A tryptophan, with its broad indole ring, marks one end of a helical site on the HPt domain of the sensory/regulatory protein RpfC from Xanthomonas campestris pv. campestris. A nanobody (VHH) against this site was altered in successive mutants, each compared with the best design so far, called the parent. However plausible, the structures and binding effects described here were computed rather than measured.

Target sequence: GEEFERQFVRQCLDDAQNCVGDIERDGTCSDWEQLRESAHALRGVASNLGLAQVASSGGELMRMADWQLQAEWRLRLSTLREQLKAGKDALDAR

Starting nanobody: QLQLVESGGGLVQPGGSLRLSCEASGFTFRLSPMYWYRQAPGKQRELVAFISNDGKTKYADSVKGRFTISRDNAKNTVYLQMNSLRPEDTAIYYCVTLQKVDGRDVGYWGKGTPVTVSS

The predicted pose of the binder on its target:
């Protein structure tokens, strides 16, 4: 019912937030292979939530070379956080 | 209040040159990384050039050898010298920086300056 669906959405949002935290950890450690894996997980969770922008951003990160990630990961993380907040707000408004 | 103001865009013929400027205020410019990004119609934003606070530079493969990023810490300004321009360089060019806000990195974007490379 509606309560089950709300709990499912909440769990998926928690999972997405954990993936973003993993991306932060991976970038801080300069572990670009792990960062791409965390982005892959984020894309999957974001797709389940219907958060197209977050899923697209995860997909882009998955395909970035090490030098791109080294230069861009902090800026990309900032964008991801904004997109996830916007998505959460949109889902909560439903 | 953090501001990034781009200028120097315009219409130019293929093979021409433009120099973009971004004047920064409201933060400690000399300690901050600076980026130039661009977005062509219908495409995603892409990194063009990066310069760290200590002057290390990185470039997208598509512009390497043609574009040069530089910074003048005395004027709080970052530049993008664009030579040998091609139609595929047509885009809105954005100046970007990162600041720590409550322990997290936050990206700040200028409004952009349009560049059109066309006959």
């Amino acid at each position: 019912g509606e309560e089950f669906e709300r709990q499912f959405v909440r769990q998926c949002l928690d999972d997405a937030q954990n993936c973003v935290g993993d991306i932060e950890r991976d970038g801080t450690c300069s572990d670009w292979e792990q960062l791409r894996e965390s982005a892959h997980a984020l894309r999957g969770v974001a797709s389940n939530l219907g958060l197209a922008q977050v899923a697209s951003s995860g997909g882009e990160l998955m395909r970035m070379a090490d030098w791109q990630l080294q230069a861009e990961w902090r800026l990309r993380l900032s964008t991801l956080r904004e997109q996830l907040k916007a998505g959460k707000d949109a889902l909560d408004a439903r | 209040q953090l501001q990034l103001v781009e200028s120097g865009g315009g219409l130019v013929q293929p093979g021409g040159s433009l120099r973009l400027s971004c004047e920064a205020s409201g933060f400690t410019f000399r300690l901050s990384p600076m980026y130039w990004y661009r977005q062509a119609p219908g495409k995603q934003r892409e990194l063009v050039a990066f310069i760290s606070n200590d002057g290390k530079t990185k470039y997208a493969d598509s512009v390497k050898g043609r574009f040069t990023i530089s910074r003048d810490n005395a004027k709080n300004t970052v530049y993008l010298q664009m030579n040998s321009l091609r139609p595929e360089d047509t885009a809105i060019y954005y100046c970007v920086t990162l600041q720590k806000v409550d322990g997290r990195d936050v990206g700040y974007w200028g409004k952009g300056t349009p560049v059109t490379v066309s006959s």

Residues were numbered sequentially along each chain, not by an antibody scheme. In the starting model, nanobody Y35, Y37, V96 and L98 gathered around target L75, while nanobody F50 lay against target A71 and nanobody D105 formed a salt bridge with target R74.

## Mutant 1: K58->I and R104->Y

Nanobody K58, in CDR2, had no stable partner, while R104, in CDR3, lay against the similarly charged target R81. The double mutant was far superior by the score and became the parent. I58 rested on target W67, Q70 and A71, and Y104 kept the contact with target R81 without the positive charge. Both added nonpolar contact and reduced repulsion could have helped, but their shares were not separated.

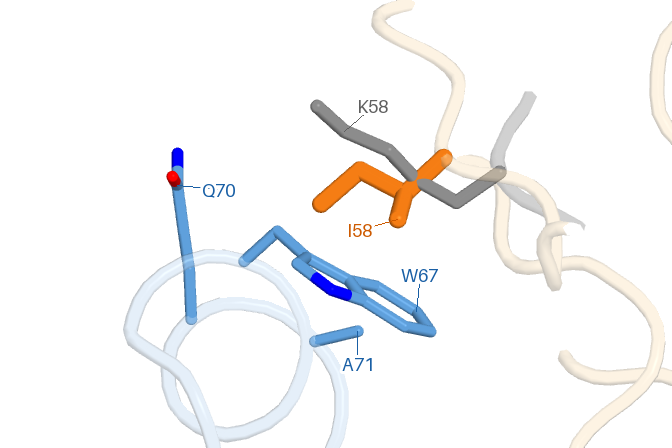
K58->I with target W67, Q70 and A71, showing the old side chain in gray, the new one in orange and target residues in blue. These views use one predicted model apiece and draw its polar contacts as dashes; the text counts only contacts that most of the models share.

## Mutant 2: R30->S and K100->L

In the nanobody's CDR1, R30 made no lasting contact, whereas K100 in CDR3 held its positive charge near target R74. By the score, the mutant was about equal to the parent, which was kept. Neither new side chain engaged the target, and the repulsion removed at position 100 was perhaps too weak to matter.

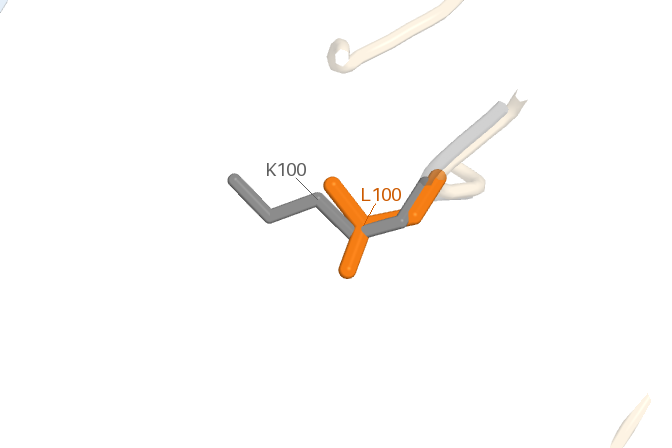
K100->L, with no target residue near enough to be drawn.

## Mutant 3: K56->N and Q99->D

Neither K56 in CDR2 nor Q99 in CDR3 touched the target consistently. Replacing both gave a design slightly superior by the score, and it became the parent. N56 and D99 also lacked partners, so contacts did not explain the gain. A less positive nanobody may have suited a site bearing two arginines.

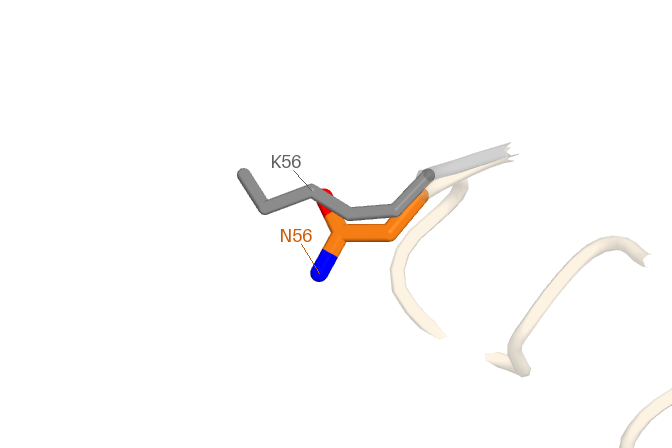
K56->N, with no target residue close enough to show.

## Mutant 4: I58->N and G107->K

Nanobody I58 covered target W67, Q70 and A71, and the backbone of G107, in CDR3, was hydrogen bonded to target S78. This mutant proved far inferior by the score and was discarded. No reliable binding arrangement emerged, so its contacts could not be read. Either the polar amide at 58 or the long, charged chain at 107 might have disturbed the fit.

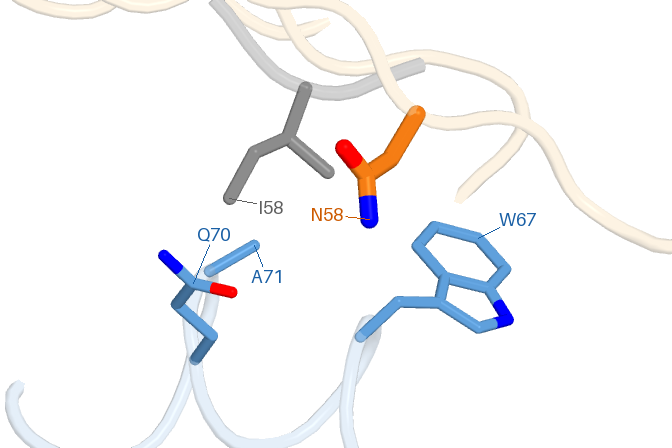
I58->N beside target W67, Q70 and A71.

## Mutant 5: I58->Q

Here the nanobody isoleucine lying across target W67, Q70 and A71 was replaced alone. The result was far inferior by the score, and I58 stayed. Of those three partners, glutamine retained only W67, although nanobody Y35 gained contact with target L75. A flexible, polar side chain apparently made a poor substitute for a compact hydrocarbon on this patch.

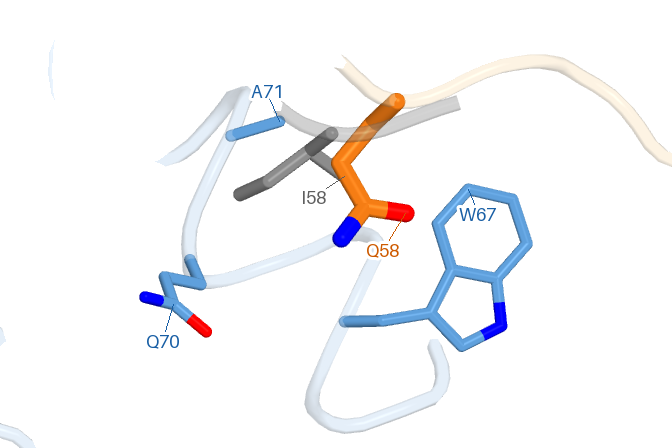
I58->Q with target W67, Q70 and A71.

## Mutant 6: G107->K

Nanobody G107, lacking a side chain, met target S78 through its backbone. Lysine was inferior by the score and was not adopted. Yet it kept that hydrogen bond and added three interactions with the target: packing against L75, a hydrogen bond to T79 and a salt bridge with E82. These contacts did not account for the loss. Restraining a long side chain and drawing its charge out of water may have cost more than they returned.

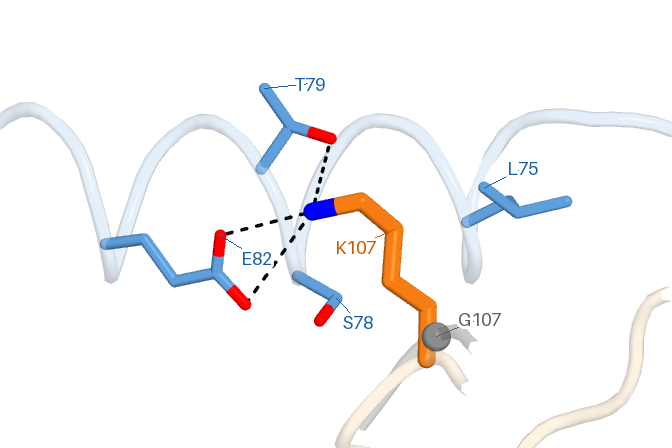
G107->K with target L75, S78, T79 and E82.

## Mutant 7: G107->Q

The same glycine, bonded to target S78, was next replaced with glutamine. Slightly superior by the score, this mutant became the parent. Q107 gave up the S78 bond but lay against target L75 and formed hydrogen bonds to the L75 backbone and to target T79. Nanobody Y35 also gained contact with L75 as V96 lost it. A neutral amide was perhaps easier to accommodate here than lysine's charge.

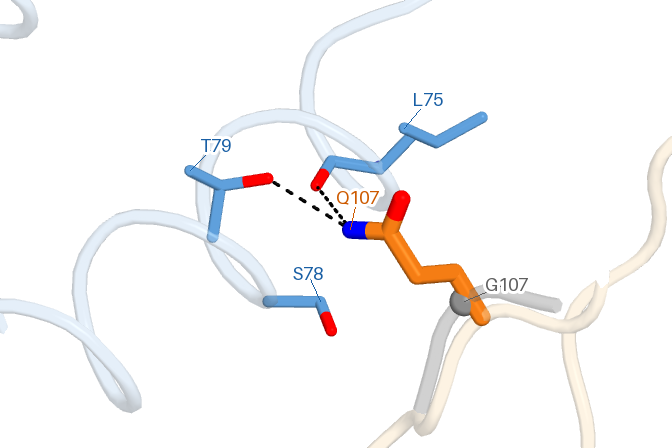
G107->Q beside target L75, S78 and T79.

## Mutant 8: I58->L and Q107->G

In the parent, I58 touched target W67, Q70 and A71, while Q107 engaged target L75 and T79. The pair of replacements was far inferior by the score and was dropped. L58 missed W67, and G107 recovered its bond to target S78. Since glycine and glutamine had differed only slightly, leucine probably caused most of the loss. It branches one carbon farther from the backbone than isoleucine, suggesting that shape mattered as well as hydrophobicity.

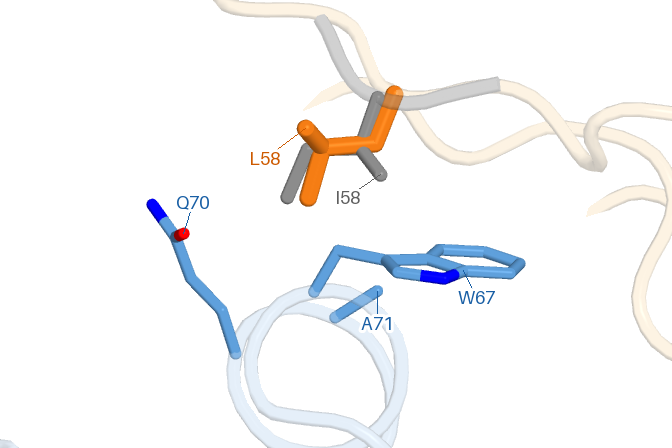
I58->L with target W67, Q70 and A71.

## Mutant 9: S52->N and Q107->G

Nanobody Q107, the partner of target L75 and T79, was now replaced along with S52, a CDR2 residue without a regular contact. The mutant was roughly level by the score, so the parent stood. N52 found no partner, G107 bonded to target S78, and nanobody V96 returned to L75. Glutamine's advantage thus seemed marginal.

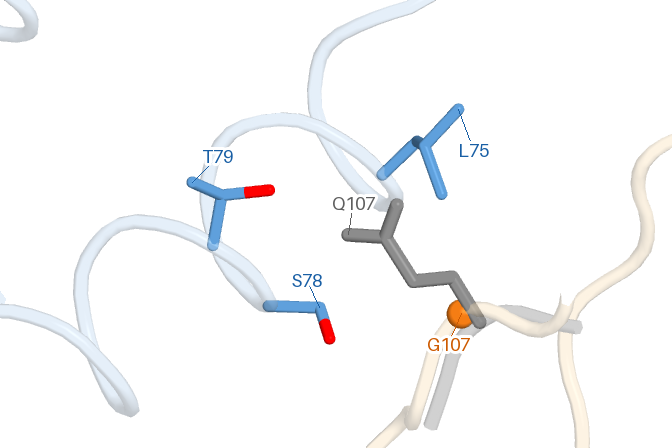
Q107->G with target L75, S78 and T79.

## Mutant 10: Y35->M

Nanobody Y35, in CDR1, both leaned on target L75 and formed a hydrogen bond to the backbone of target A71. By the score methionine was inferior, and tyrosine was retained. M35 preserved the L75 contact but lost the hydrogen bond. The likely inference was that this position benefited from a rigid ring holding a hydroxyl toward the target helix.

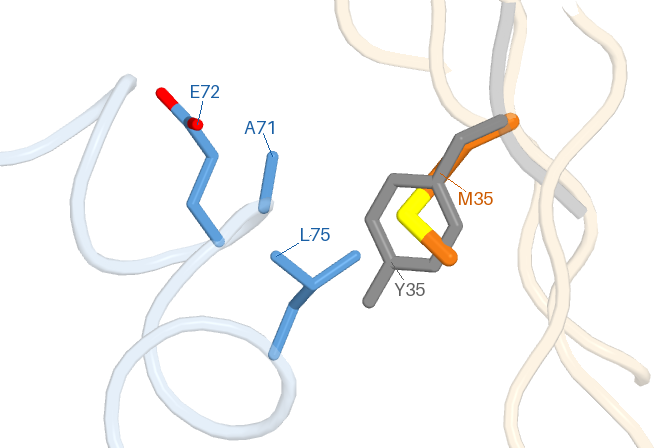
Y35->M beside target A71, E72 and L75.

## Mutant 11: I58->K and Y104->R

Two nanobody positions reverted to their starting residues: I58, on target W67, Q70 and A71, and Y104, on target R81. The reversion was inferior by the score and was set aside. K58 reached only A71, and R104 again brought a positive charge close to R81. This agreed in direction with the first mutant, while again leaving the two effects entangled.

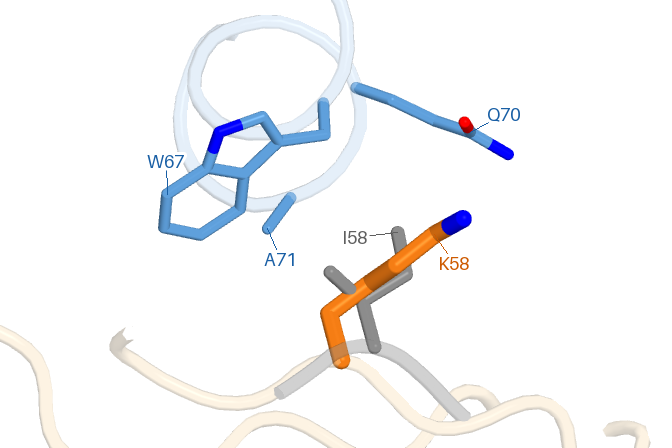
I58->K with target W67, Q70 and A71.

## Mutant 12: Y59->I and D105->H

Nanobody Y59, in CDR2, only grazed target W67. D105, in CDR3, paired with the charge of target R74 and bonded through its backbone to target S78. The parent was kept, as the mutant was inferior by the score. I59 remained peripheral, while H105 kept the backbone bond and touched R74 without a salt bridge. Losing the charge pair was a plausible cause, though an effect at 59 could not be excluded.

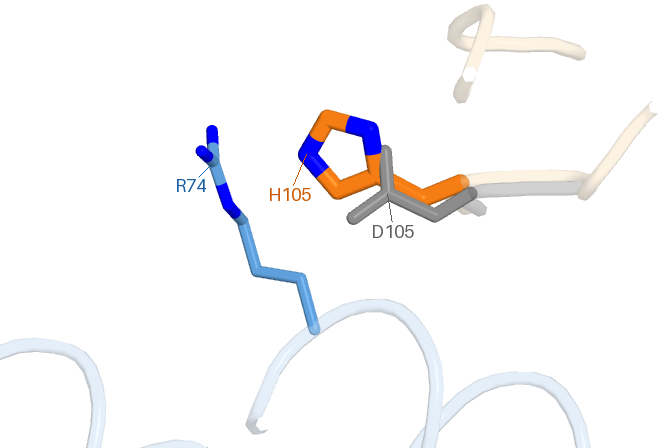
D105->H beside target R74.

## Mutant 13: Q107->A

Nanobody Q107, which met target L75 and T79, was shortened to alanine. Little changed by the score, and glutamine stayed. A107 made the backbone bond to target S78, and nanobody V96 regained L75 as Y37 lost it. Small residues at 107 apparently allowed an alternative set of contacts of similar worth.

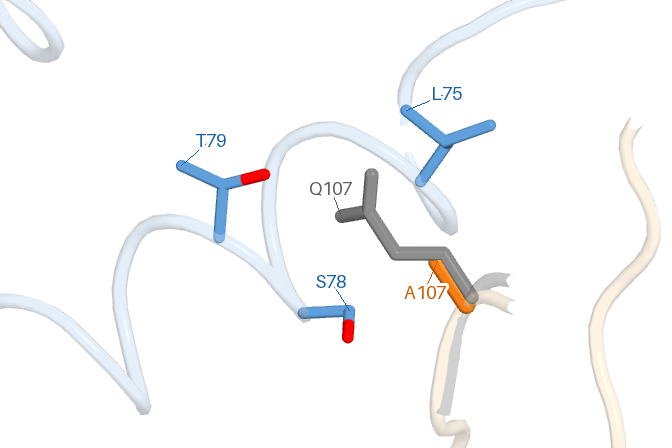
Q107->A with target L75, S78 and T79.

## Mutant 14: D105->E

The nanobody aspartate that engaged target R74 and S78 was lengthened by one methylene group. The two designs were comparable by the score, and D105 was retained. E105 preserved both the salt bridge and the backbone bond, suggesting that charge mattered more than exact reach. Nanobody I58 lost its contact with target W67 without evident cost, so that contact alone was unlikely to explain isoleucine's value.

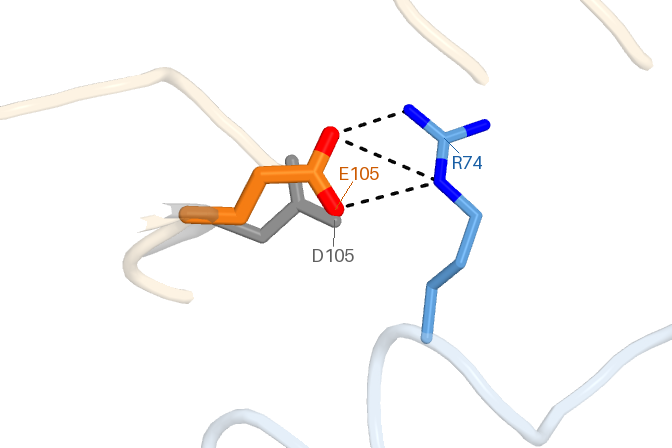
D105->E with target R74.

## Mutant 15: S32->A and K100->I

Nanobody S32, in CDR1, had no persistent contact, and K100 sat near the like charge of target R74. Neither superior nor inferior by the score to any clear degree, the mutant was not carried forward. Both new residues lacked steady partners. For a second time, a mutant without the charge at 100 showed no predicted benefit.

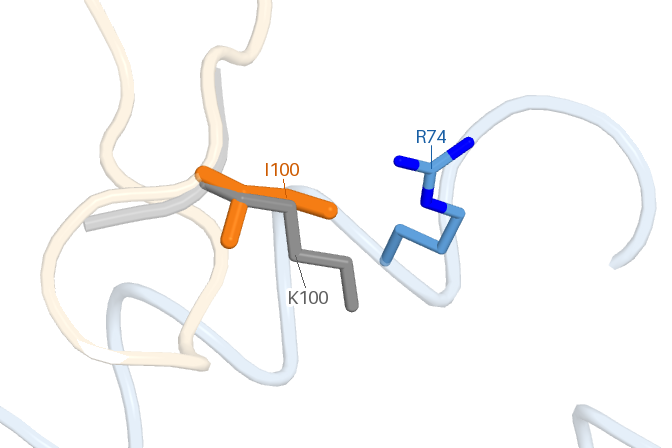
K100->I, with no target residue within drawing distance.

## Mutant 16: I58->K and D105->Y

These replacements involved the nanobody isoleucine on target W67, Q70 and A71 and the aspartate paired with target R74. Together they were far inferior by the score, and neither was kept. K58 touched W67 and Q70, hydrogen bonding to the latter, but left A71. Y105 kept the backbone bond to target S78 and rested on R74 without a salt bridge. Both changes may have contributed, in unknown proportions.

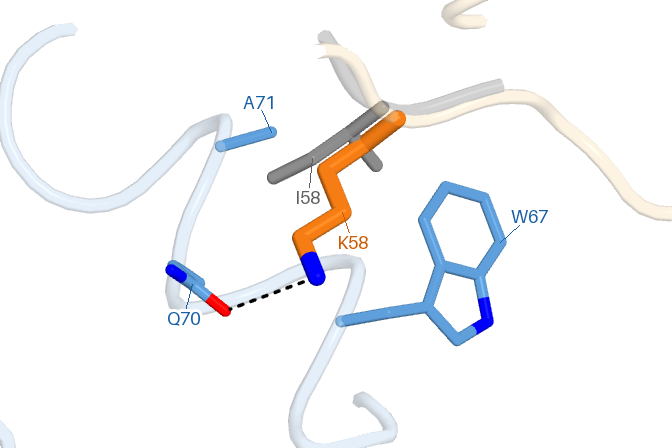
I58->K beside target W67, Q70 and A71.

## Mutant 17: I58->Y and K100->Y

Tyrosine replaced both nanobody I58, on target W67, Q70 and A71, and K100, near target R74. The outcome was inferior by the score, leaving the parent in place. Y58 kept all three partners and added a hydrogen bond to Q70, while Y100 found none and nanobody Q107 lost its hold on target L75. Because other replacements at 100 had been tolerated, the bulky ring at 58 was the likelier cause, perhaps by shifting the interface.

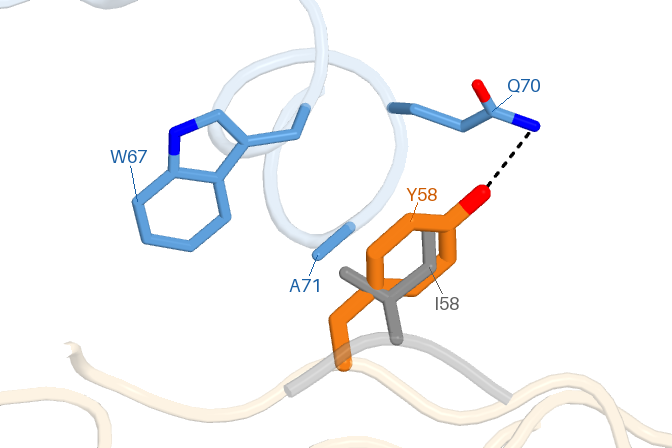
I58->Y with target W67, Q70 and A71.

## Mutant 18: Y35->L and Y59->L

Nanobody Y35 engaged target A71 and L75, whereas Y59 merely brushed target W67. With leucine at both positions, the design was inferior by the score and was rejected. L59 still only skimmed W67, and L35 lost both the hydrogen bond and the L75 contact, scarcely reaching A71. Nanobody Y37 also left L75. The earlier methionine result pointed toward position 35, although position 59 was never varied alone.

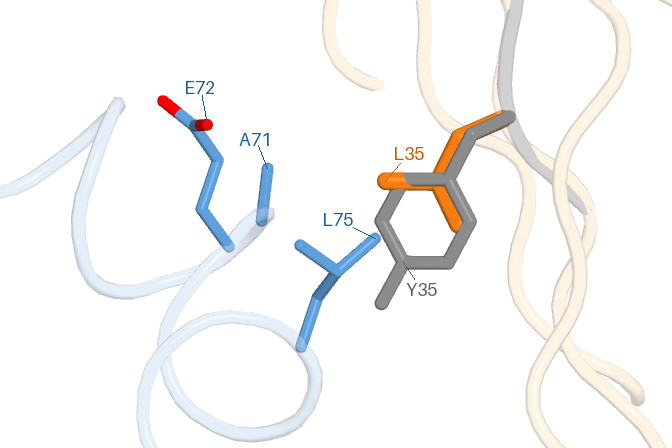
Y35->L with target A71, E72 and L75.

## The resulting design

Mutant 7 was the best overall and far superior to the start by the score. It carried K56->N, K58->I, Q99->D, R104->Y and G107->Q, and its interface was predicted with confidence.

Final nanobody: QLQLVESGGGLVQPGGSLRLSCEASGFTFRLSPMYWYRQAPGKQRELVAFISNDGNTIYADSVKGRFTISRDNAKNTVYLQMNSLRPEDTAIYYCVTLDKVDGYDVQYWGKGTPVTVSS

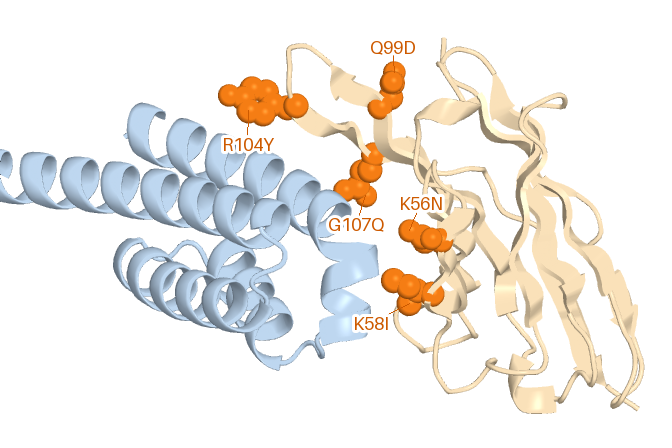
The whole final complex, with the target pale blue, the nanobody pale orange and side chains that differ from the start as orange spheres.

The predictions most clearly favored a compact, beta-branched hydrocarbon, isoleucine, at nanobody position 58, against target W67, Q70 and A71. They also favored tyrosine at 35, bridging target A71 and L75 amid the unvaried nanobody residues Y37, L47, F50 and L98. With less certainty, because the evidence came largely from paired replacements, they favored either acid at 105 opposite target R74, and a neutral aromatic over arginine at 104 beside target R81.

Nanobody position 107 accepted glutamine, alanine or glycine, and position 100 appeared tolerant. The choices to avoid, as modelled, were lysine at 107, aliphatic substitutes for Y35, and polar, charged, bulkier or differently branched residues at 58, even when they offered an extra hydrogen bond.